# Nanobody variants against a REJ domain-containing protein

The target was a REJ domain-containing protein from Actinomycetota.

Target sequence: MSVPTLAPYLSSALDAELEEWGPLPEATGPVMATAGSTLWEEGDASVGIWECAAGPSYWKLDTHELVHIIAGHLTITPDDGTQFTLKTGDVALFPRGWSGTWELHETVRKVFAVF

Starting nanobody, numbered sequentially along the chain: QVQLVETGGGLVQPGGSLRLSCTASGFTFNIKIMRWVRQAPGKGLEWLSGIRVESGYTTYADSVKGRFTISRDNAKNTLYLQMNSLQPDDTAVYFCAASSNSYGGLGTVGIGFNYWGQGTQVTVSS

Here is the predicted structure of the unmutated complex.
């Protein structure tokens, strides 16, 4: 086990090389390939960069999830709310227990924090 | 809480094979990622392989690709590492690690929280 560093955890949301993470389990249509880079994690919490190919997906969140869209856009249809769109630059916080559809219209890259 | 116990280590001659097992117990339903990591004498931790529980997606370090195979038996909550063509440089303590983090990486031993086993010794010697 390495000793934790005091240096900040650093990455470039726009330019980071991402690790292939395999197909998105939440996909409801075609296979949606994912990639990502975890900047930090502790227990159920983590911060990182995620990228996913276009397609529809269904989500049930066990954690709060802060999302900052870096590239692409998607339509969010909550199970119990009004549909809305997220695009580059948008920030959203999905509370723990949230459920609904994420329809990615193109490859989406996001910074995420789950907690 | 999750407890991990590795078994299957031992002494093997060069070119030999071993299969390591890692049995998870406790609150295992939230495990999302499992990994094999090793530590050779006087060396740091070396990530070997990882698997995403939900998708079955696997990846390997270049140093073991083609010789080692990670797999998992969901019914038994048991992770395996099949190690073939073992050489003296594979001598190490082998650890199983698990995370409940869906967004965790497979390719490196993260700084964050993982559940760890106690390790099992593998010695490859003539």
């Amino acid at each position: 086990m390495s000793v934790p560093t005091l240096a900040p955890y650093l990455s470039s949301a726009l330019d980071a090389e991402l690790e292939e993470w395999g197909p998105l389990p939440e996909a409801t249509g075609p296979v949606m390939a994912t990639a990502g880079s975890t900047l930090w994690e502790e227990g159920d919490a983590s911060v990182g960069i995620w990228e996913c190919a276009a397609g529809p997906s269904y989500w049930k969140l066990d954690t709060h999830e802060l999302v900052h869209i870096i590239a692409g856009h998607l339509t969010i249809t909550p199970d119990d709310g009004t549909q809305f769109t997220l695009k580059t630059g948008d920030v959203a916080l999905f509370p723990r227990g949230w459920s609904g559809t994420w329809e990615l219209h193109e490859t989406v890259r996001k910074v995420f924090a789950v907690f | 809480q999750v407890q991990l116990v590795e078994t299957g280590g031992g002494l093997v001659q060069p070119g030999g094979s071993l299969r390591l097992s890692c049995t998870a117990s406790g609150f295992t339903f939230n495990i999302k990622i499992m990994r094999w990591v090793r530590q050779a004498p006087g060396k740091g931790l070396e990530w070997l392989s990882g698997i995403r529980v939900e998708s079955g997606y696997t990846t390997y370090a270049d140093s073991v690709k083609g010789r080692f195979t990670i797999s998992r038996d969901n019914a038994k909550n048991t992770l395996y590492l099949q190690m073939n063509s073992l050489q003296p440089d594979d001598t190490a303590v082998y650890f199983c690690a698990a995370s409940s983090n869906s967004y965790g990486g497979l390719g490196t031993v993260g700084i964050g929280f993982n559940y760890w086993g106690q390790g099992t010794q593998v010695t490859v010697s003539s």

All structures and binding effects were computed rather than measured, and may be mistaken.

## Tyr103Ala and Gly104Tyr

Both replacements lay in the binder's CDR3. Tyr103 rested against target Trp21, Trp50, Phe112 and Val114, hydrogen-bonding to Glu65, Lys110 and, through its backbone, Thr38. Binder Gly104 grazed target Trp21, Thr38 and Glu41.

The mutant scored far below the start, which remained the running best. It could not be placed reliably on the target. Probably alanine left the aromatic pocket empty, and a tyrosine one position along could not compensate.

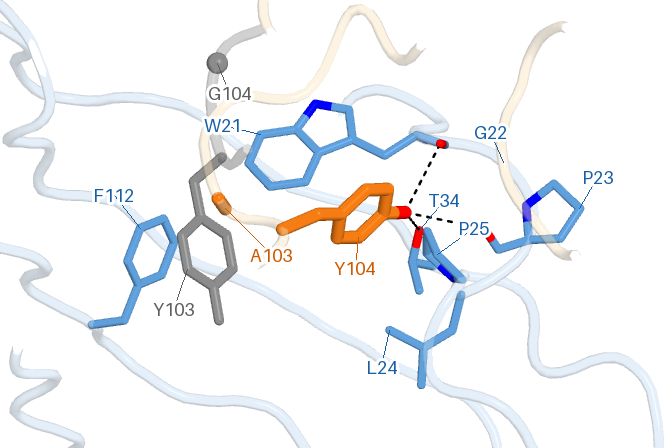
Tyr103Ala and Gly104Tyr, with old side chains gray, new ones orange, and target residues including Trp21, Pro25 and Phe112 blue. Only one of the repeated predictions is pictured each time, with dashes for its possible hydrogen bonds; the text goes by what most predictions agree on, which may be fewer bonds.

## Arg52Phe and Ser100Arg

Arg52, in CDR2, lay against target Trp21 and hydrogen-bonded to its backbone. Ser100, in CDR3, hydrogen-bonded to target Asp44.

The pair was predicted to be neutral and was not kept. In a shifted pose, Phe52 covered target Gly22, Pro23 and Pro25, while Arg100 skimmed target Asp62. A salt bridge from binder Arg35 to target Glu41 disappeared and one from binder Lys32 to target Glu26 formed, so gains may have offset losses.

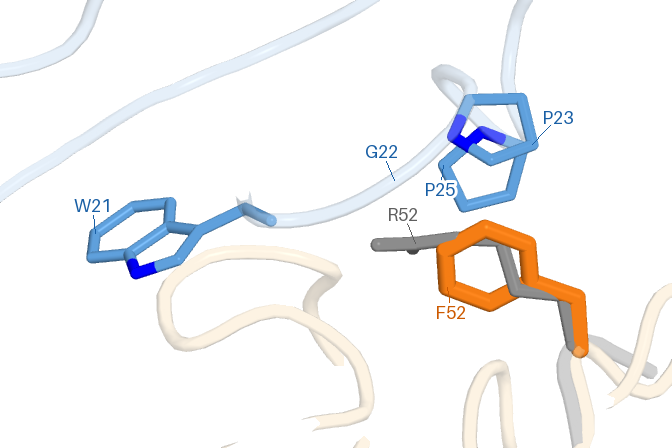
Arg52Phe beside target Trp21, Gly22, Pro23 and Pro25, with the old binder laid onto the new pose.

## Ser99Gly and Ser100Arg

In CDR3, Ser99 lightly touched target Glu41, and Ser100 bonded to target Asp44.

These replacements were predicted to impair binding and were dropped. No dependable pose emerged. Since Arg100 had been tolerated in another pairing, loosening of the loop by glycine was a plausible, though unisolated, cause.

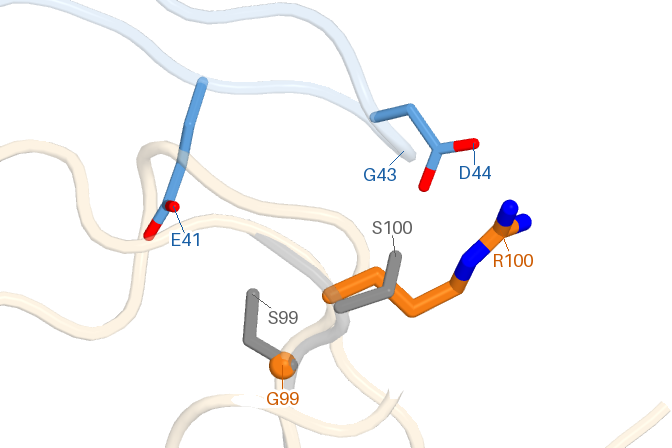
Ser99Gly and Ser100Arg, overlaid on the earlier pose near target Glu41, Gly43 and Asp44.

## Ser99Asp and Gly107Asp

Binder Ser99 bordered target Glu41, while the backbone of CDR3 Gly107 hydrogen-bonded to target Glu19.

This mutant scored below the running best, and its placement was uncertain. Each replacement put a carboxylate near a target glutamate, making charge repulsion a likely explanation.

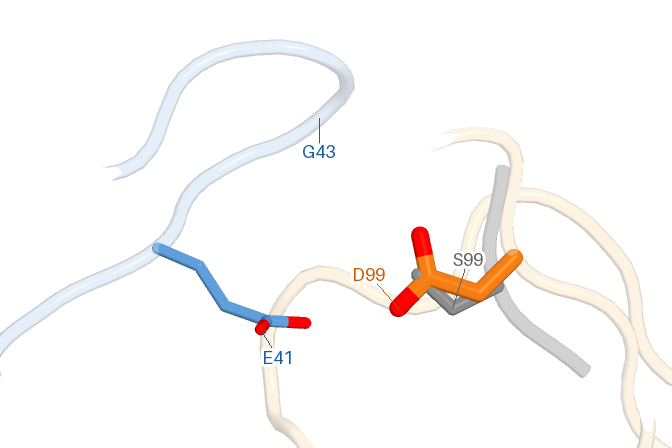
Ser99Asp with target Glu41 and Gly43.

## Arg52Gln and Asn101Asp

Binder Arg52 engaged target Trp21, and Asn101 in CDR3 hydrogen-bonded to target Glu41 and Ser46.

The combination was predicted to be deleterious and gave no trustworthy complex. Aspartate lacks asparagine's hydrogen-bond donor and may have repelled target Glu41, although losing the arginine could also have mattered.

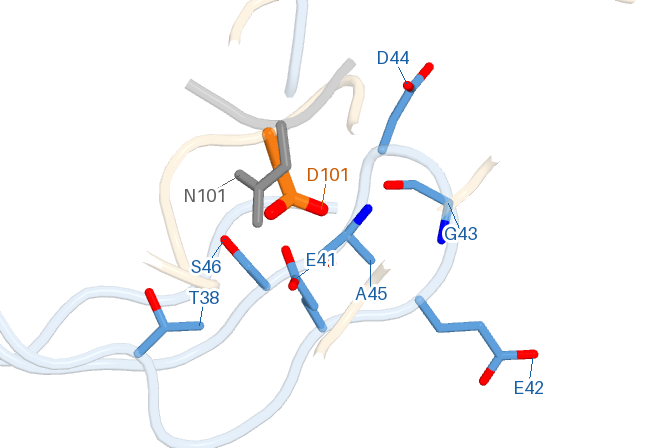
Asn101Asp, overlaid on the earlier pose near target Glu41, Asp44 and Ser46.

## Leu106Phe and Gly107Ala

These CDR3 residues both faced target Glu19, Leu106 with a glancing contact and Gly107 with its backbone hydrogen bond.

The replacements were predicted to be tolerated, leaving the running best unchanged. Phe106 leaned on target Glu19 and Trp21, and both new residues bonded to Glu19 through their backbones. Position 107 apparently had room for a small side chain, but the added packing brought no evident gain.

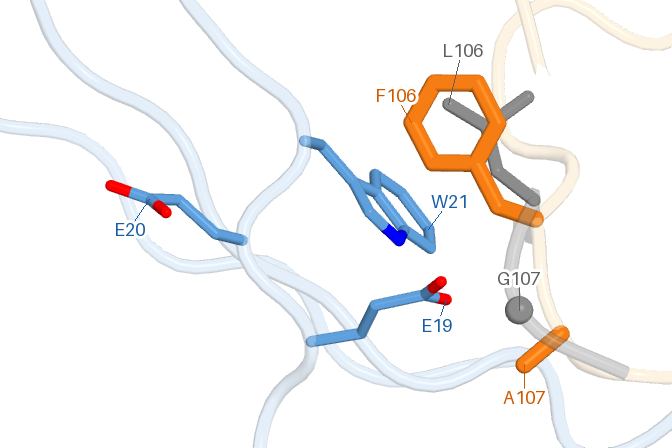
Leu106Phe and Gly107Ala with target Glu19, Glu20 and Trp21.

## Arg52Tyr and Tyr103Arg

Binder Arg52 held the backbone of target Trp21, and binder Tyr103 filled the aromatic pocket.

The mutant scored about level with the running best and was set aside. Its pose was different: Arg103 met target Leu61 and Val114, with a salt bridge to Asp62 and a hydrogen bond to Thr63. Binder Tyr52 kept the bond to target Trp21 and spread across Gly22, Pro23 and Pro25. This alternative arrangement may have compensated for the lost pocket contacts.

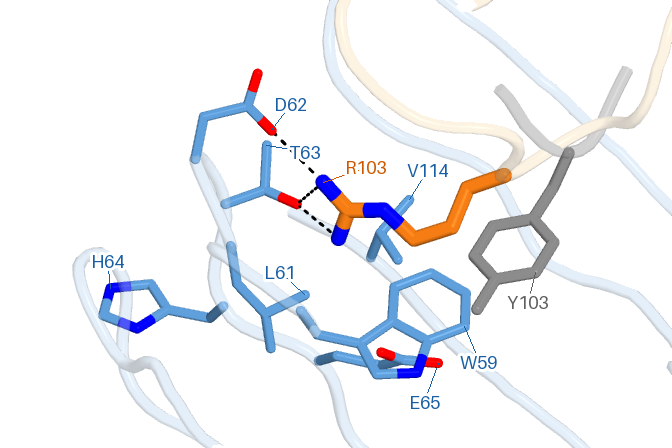
Tyr103Arg among target residues including Leu61, Asp62, Thr63 and Val114.

## Gly107Ser and Thr108Asp

Within CDR3, Gly107 reached target Glu19 through its backbone alone, and Thr108 had no persistent target contact.

The pair was predicted to improve binding and became the running best. Ser107 retained the backbone bond and added a side-chain hydrogen bond to target Glu19, whereas Asp108 found no lasting partner. A hydroxyl donor suits a carboxylate, which could explain the gain, but neither replacement was tested alone.

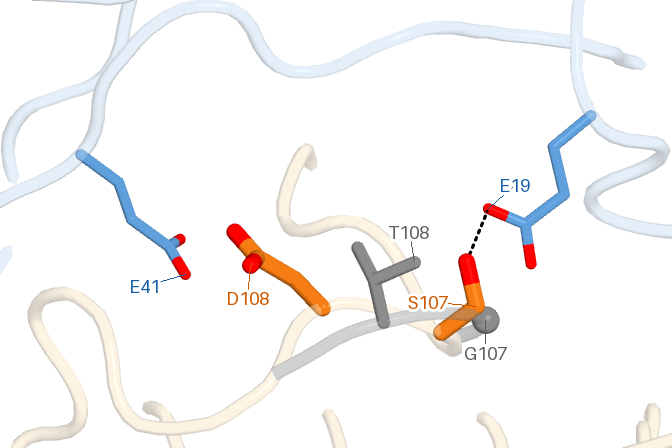
Gly107Ser and Thr108Asp with target Glu19 and Glu41.

## Gly112Glu and Asn114Asp

Late in the binder's CDR3, Gly112 brushed target Glu41 and Asn114 sat against target Gly43.

Predicted to be neutral, this mutant was not carried forward. Glu112 still only brushed target Glu41, and Asp114 made no consistent contact. The new charges were perhaps too peripheral to matter.

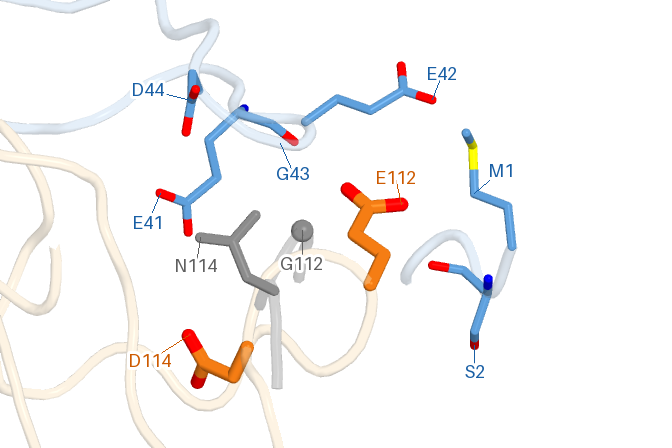
Gly112Glu and Asn114Asp near target Met1, Glu41, Gly43 and Asp44.

## Ser55Leu and Gly112Ser

Ser55 in CDR2 made marginal contact with target Pro23, as binder Gly112 did with target Glu41.

The mutant scored above the running best and replaced it. Leu55 settled against target Pro23 and Pro25, while Ser112 stayed marginal. Binder Phe113 gained contact with target Glu41, and binder Asn114 left target Gly43. Leucine plausibly suited the nonpolar proline rings, though Ser112 may have helped by adjusting CDR3.

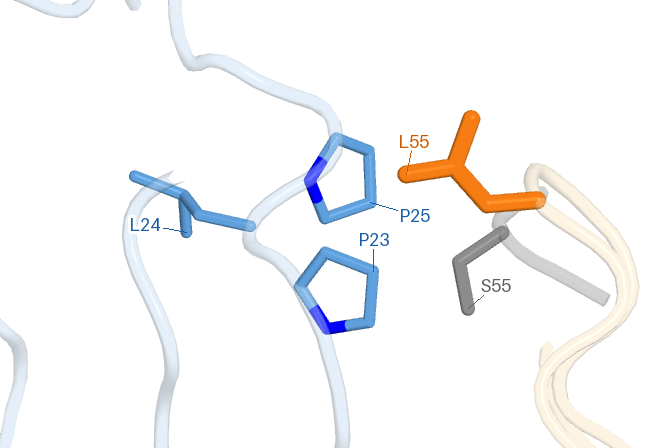
Ser55Leu beside target Pro23, Leu24 and Pro25.

## Tyr103Leu and Leu106Val

Binder Tyr103 still occupied its pocket, and the backbone of binder Leu106 now hydrogen-bonded to target Glu19.

These replacements were predicted to be severely damaging, with no reliable binding arrangement. Leucine offers neither a ring nor a hydroxyl for target Glu65 and Lys110, suggesting that hydrophobicity alone was insufficient. The branched Val106 may also have strained the loop.

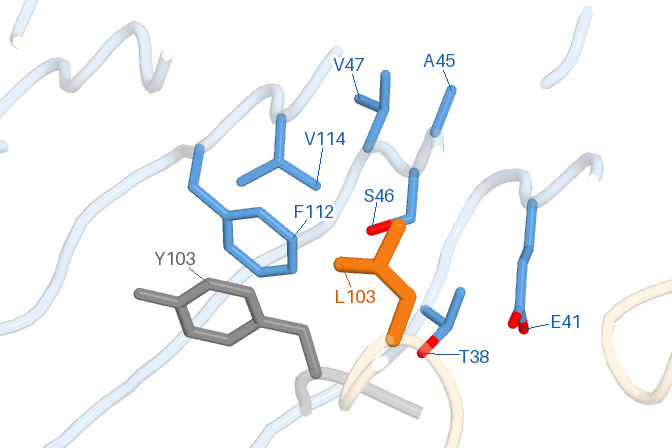
Tyr103Leu, overlaid on the earlier pose near target Thr38, Phe112 and Val114.

## Ser99Met and Gly105Glu

In the running best, Ser99 hydrogen-bonded to target Glu41, and CDR3 Gly105 skirted target Glu19, Trp21 and Thr38.

The mutant scored far below the running best and lacked a convincing pose. Methionine removed a hydroxyl, while glutamate probably brought unwelcome bulk and charge near target Glu19.

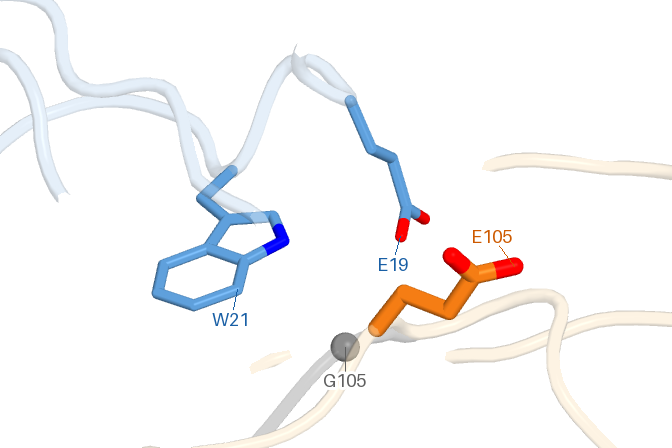
Gly105Glu, overlaid on the earlier pose beside target Glu19 and Trp21.

## Glu54Tyr and Gly105Leu

Glu54 in CDR2 rested on target Pro25, and binder Gly105 lay lightly against target Glu19, Trp21 and Thr38.

Together the replacements were predicted to impair binding greatly. The complex was poorly defined. A second loss involving Gly105, now without added charge there, suggested a need for glycine's size or flexibility, although Tyr54 could have contributed.

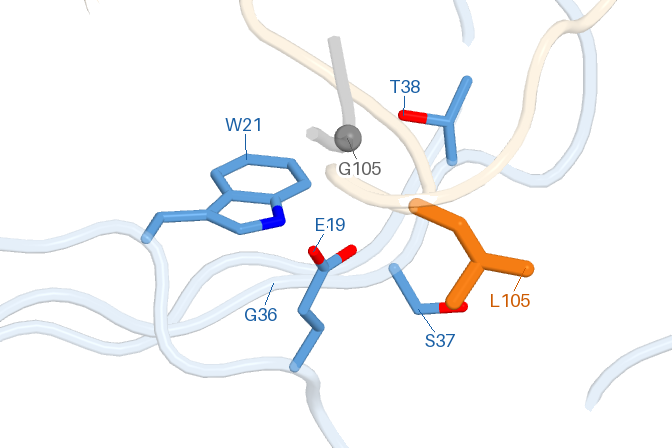
Gly105Leu, overlaid on the earlier pose near target Glu19, Trp21 and Thr38.

## Ser99Met and Ser100Thr

The binder's Ser99 and Ser100 hydrogen-bonded to target Glu41 and Asp44, respectively.

This pair was predicted to be strongly deleterious and was discarded. The pose shifted, and neither new residue held a steady contact. Binder Asn101, Tyr103 and Phe113 also lost interactions with target Ser46, Thr38 and Glu41, respectively. The larger side chains may have displaced the loop.

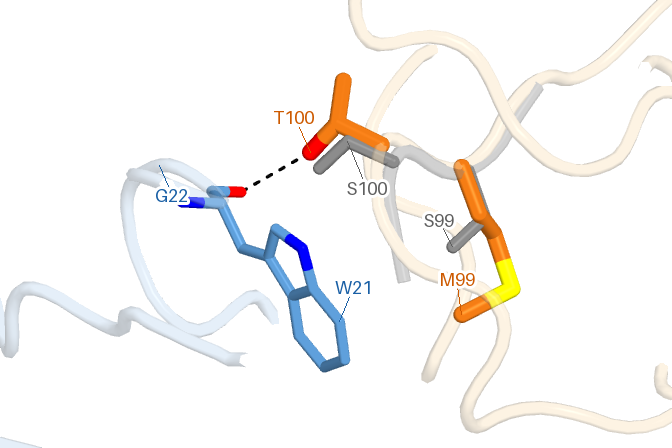
Ser99Met and Ser100Thr with target Trp21 and Gly22, the old binder laid onto the new pose.

## Gly104Leu and Phe113Tyr

In CDR3, Gly104 only grazed target Trp21, Thr38 and Glu41, while Phe113 lay against that same glutamate.

The mutant was predicted to be advantageous and became the running best. Leu104 nestled against target Thr38 and Glu41, Tyr113 kept only faint contact with the glutamate, and binder Ser99 lost its hydrogen bond to it. Leucine may have filled unused space, but its effect was not separated from that of Tyr113.

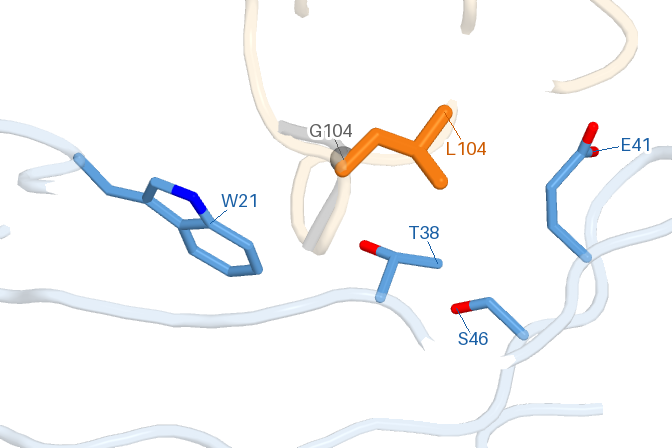
Gly104Leu with target Trp21, Thr38, Glu41 and Ser46.

## Leu104Trp and Gly105His

Binder Leu104 covered target Thr38 and Glu41, and the adjacent Gly105 skimmed target Glu19, Trp21 and Thr38.

This mutant scored far below the running best, and no credible pose was found. Two neighbouring rings probably overcrowded the loop, in keeping with the earlier Gly105 replacements.

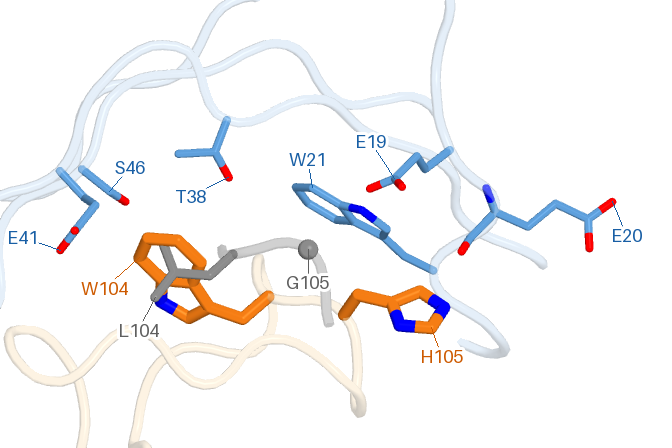
Leu104Trp and Gly105His near target Glu19, Trp21, Thr38 and Glu41.

## The final design and what the predictions favored

The overall best carried Ser55Leu, Gly104Leu, Gly107Ser, Thr108Asp, Gly112Ser and Phe113Tyr. It scored far above the start, and its interface was modelled with moderate confidence.

Final sequence: QVQLVETGGGLVQPGGSLRLSCTASGFTFNIKIMRWVRQAPGKGLEWLSGIRVELGYTTYADSVKGRFTISRDNAKNTLYLQMNSLQPDDTAVYFCAASSNSYLGLSDVGISYNYWGQGTQVTVSS

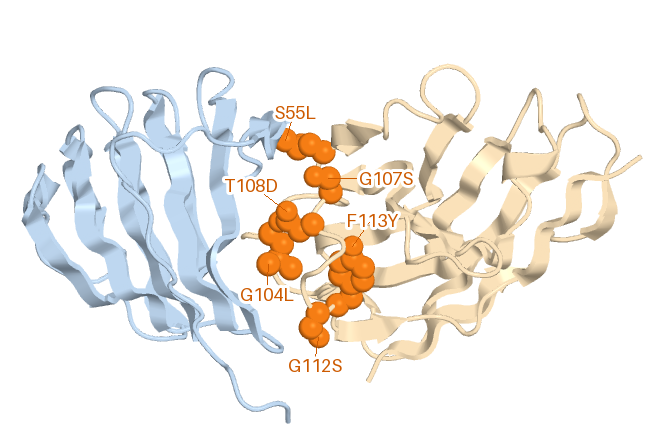
The final complex, with the target pale blue, the binder pale orange and side chains that differ from the start as orange spheres.

The predictions favored a tyrosine at binder position 103, its ring among target Trp21, Trp50, Phe112 and Val114 and its hydroxyl reaching Glu65 and Lys110. Arginine was tolerated there only alongside Tyr52, in a different pose. Around this anchor, they favored small hydrogen-bond donors: binder Ser100, Asn101 and Ser107 for target Asp44, Ser46 and Glu19, respectively. Leucine appeared to suit position 104, against target Thr38 and Glu41, and position 55, against target Pro23 and Pro25. Binder Arg52, Glu54 and Tyr57 completed the cover of the target stretch from Trp21 to Pro25.

The predictions disfavored mutants that put alanine or leucine at binder position 103, enlarged Gly105, replaced Ser99, or placed acidic side chains close to target Glu19 or Glu41, though acids at the periphery were tolerated. Because every replacement came paired with another, each single-position preference remained an inference.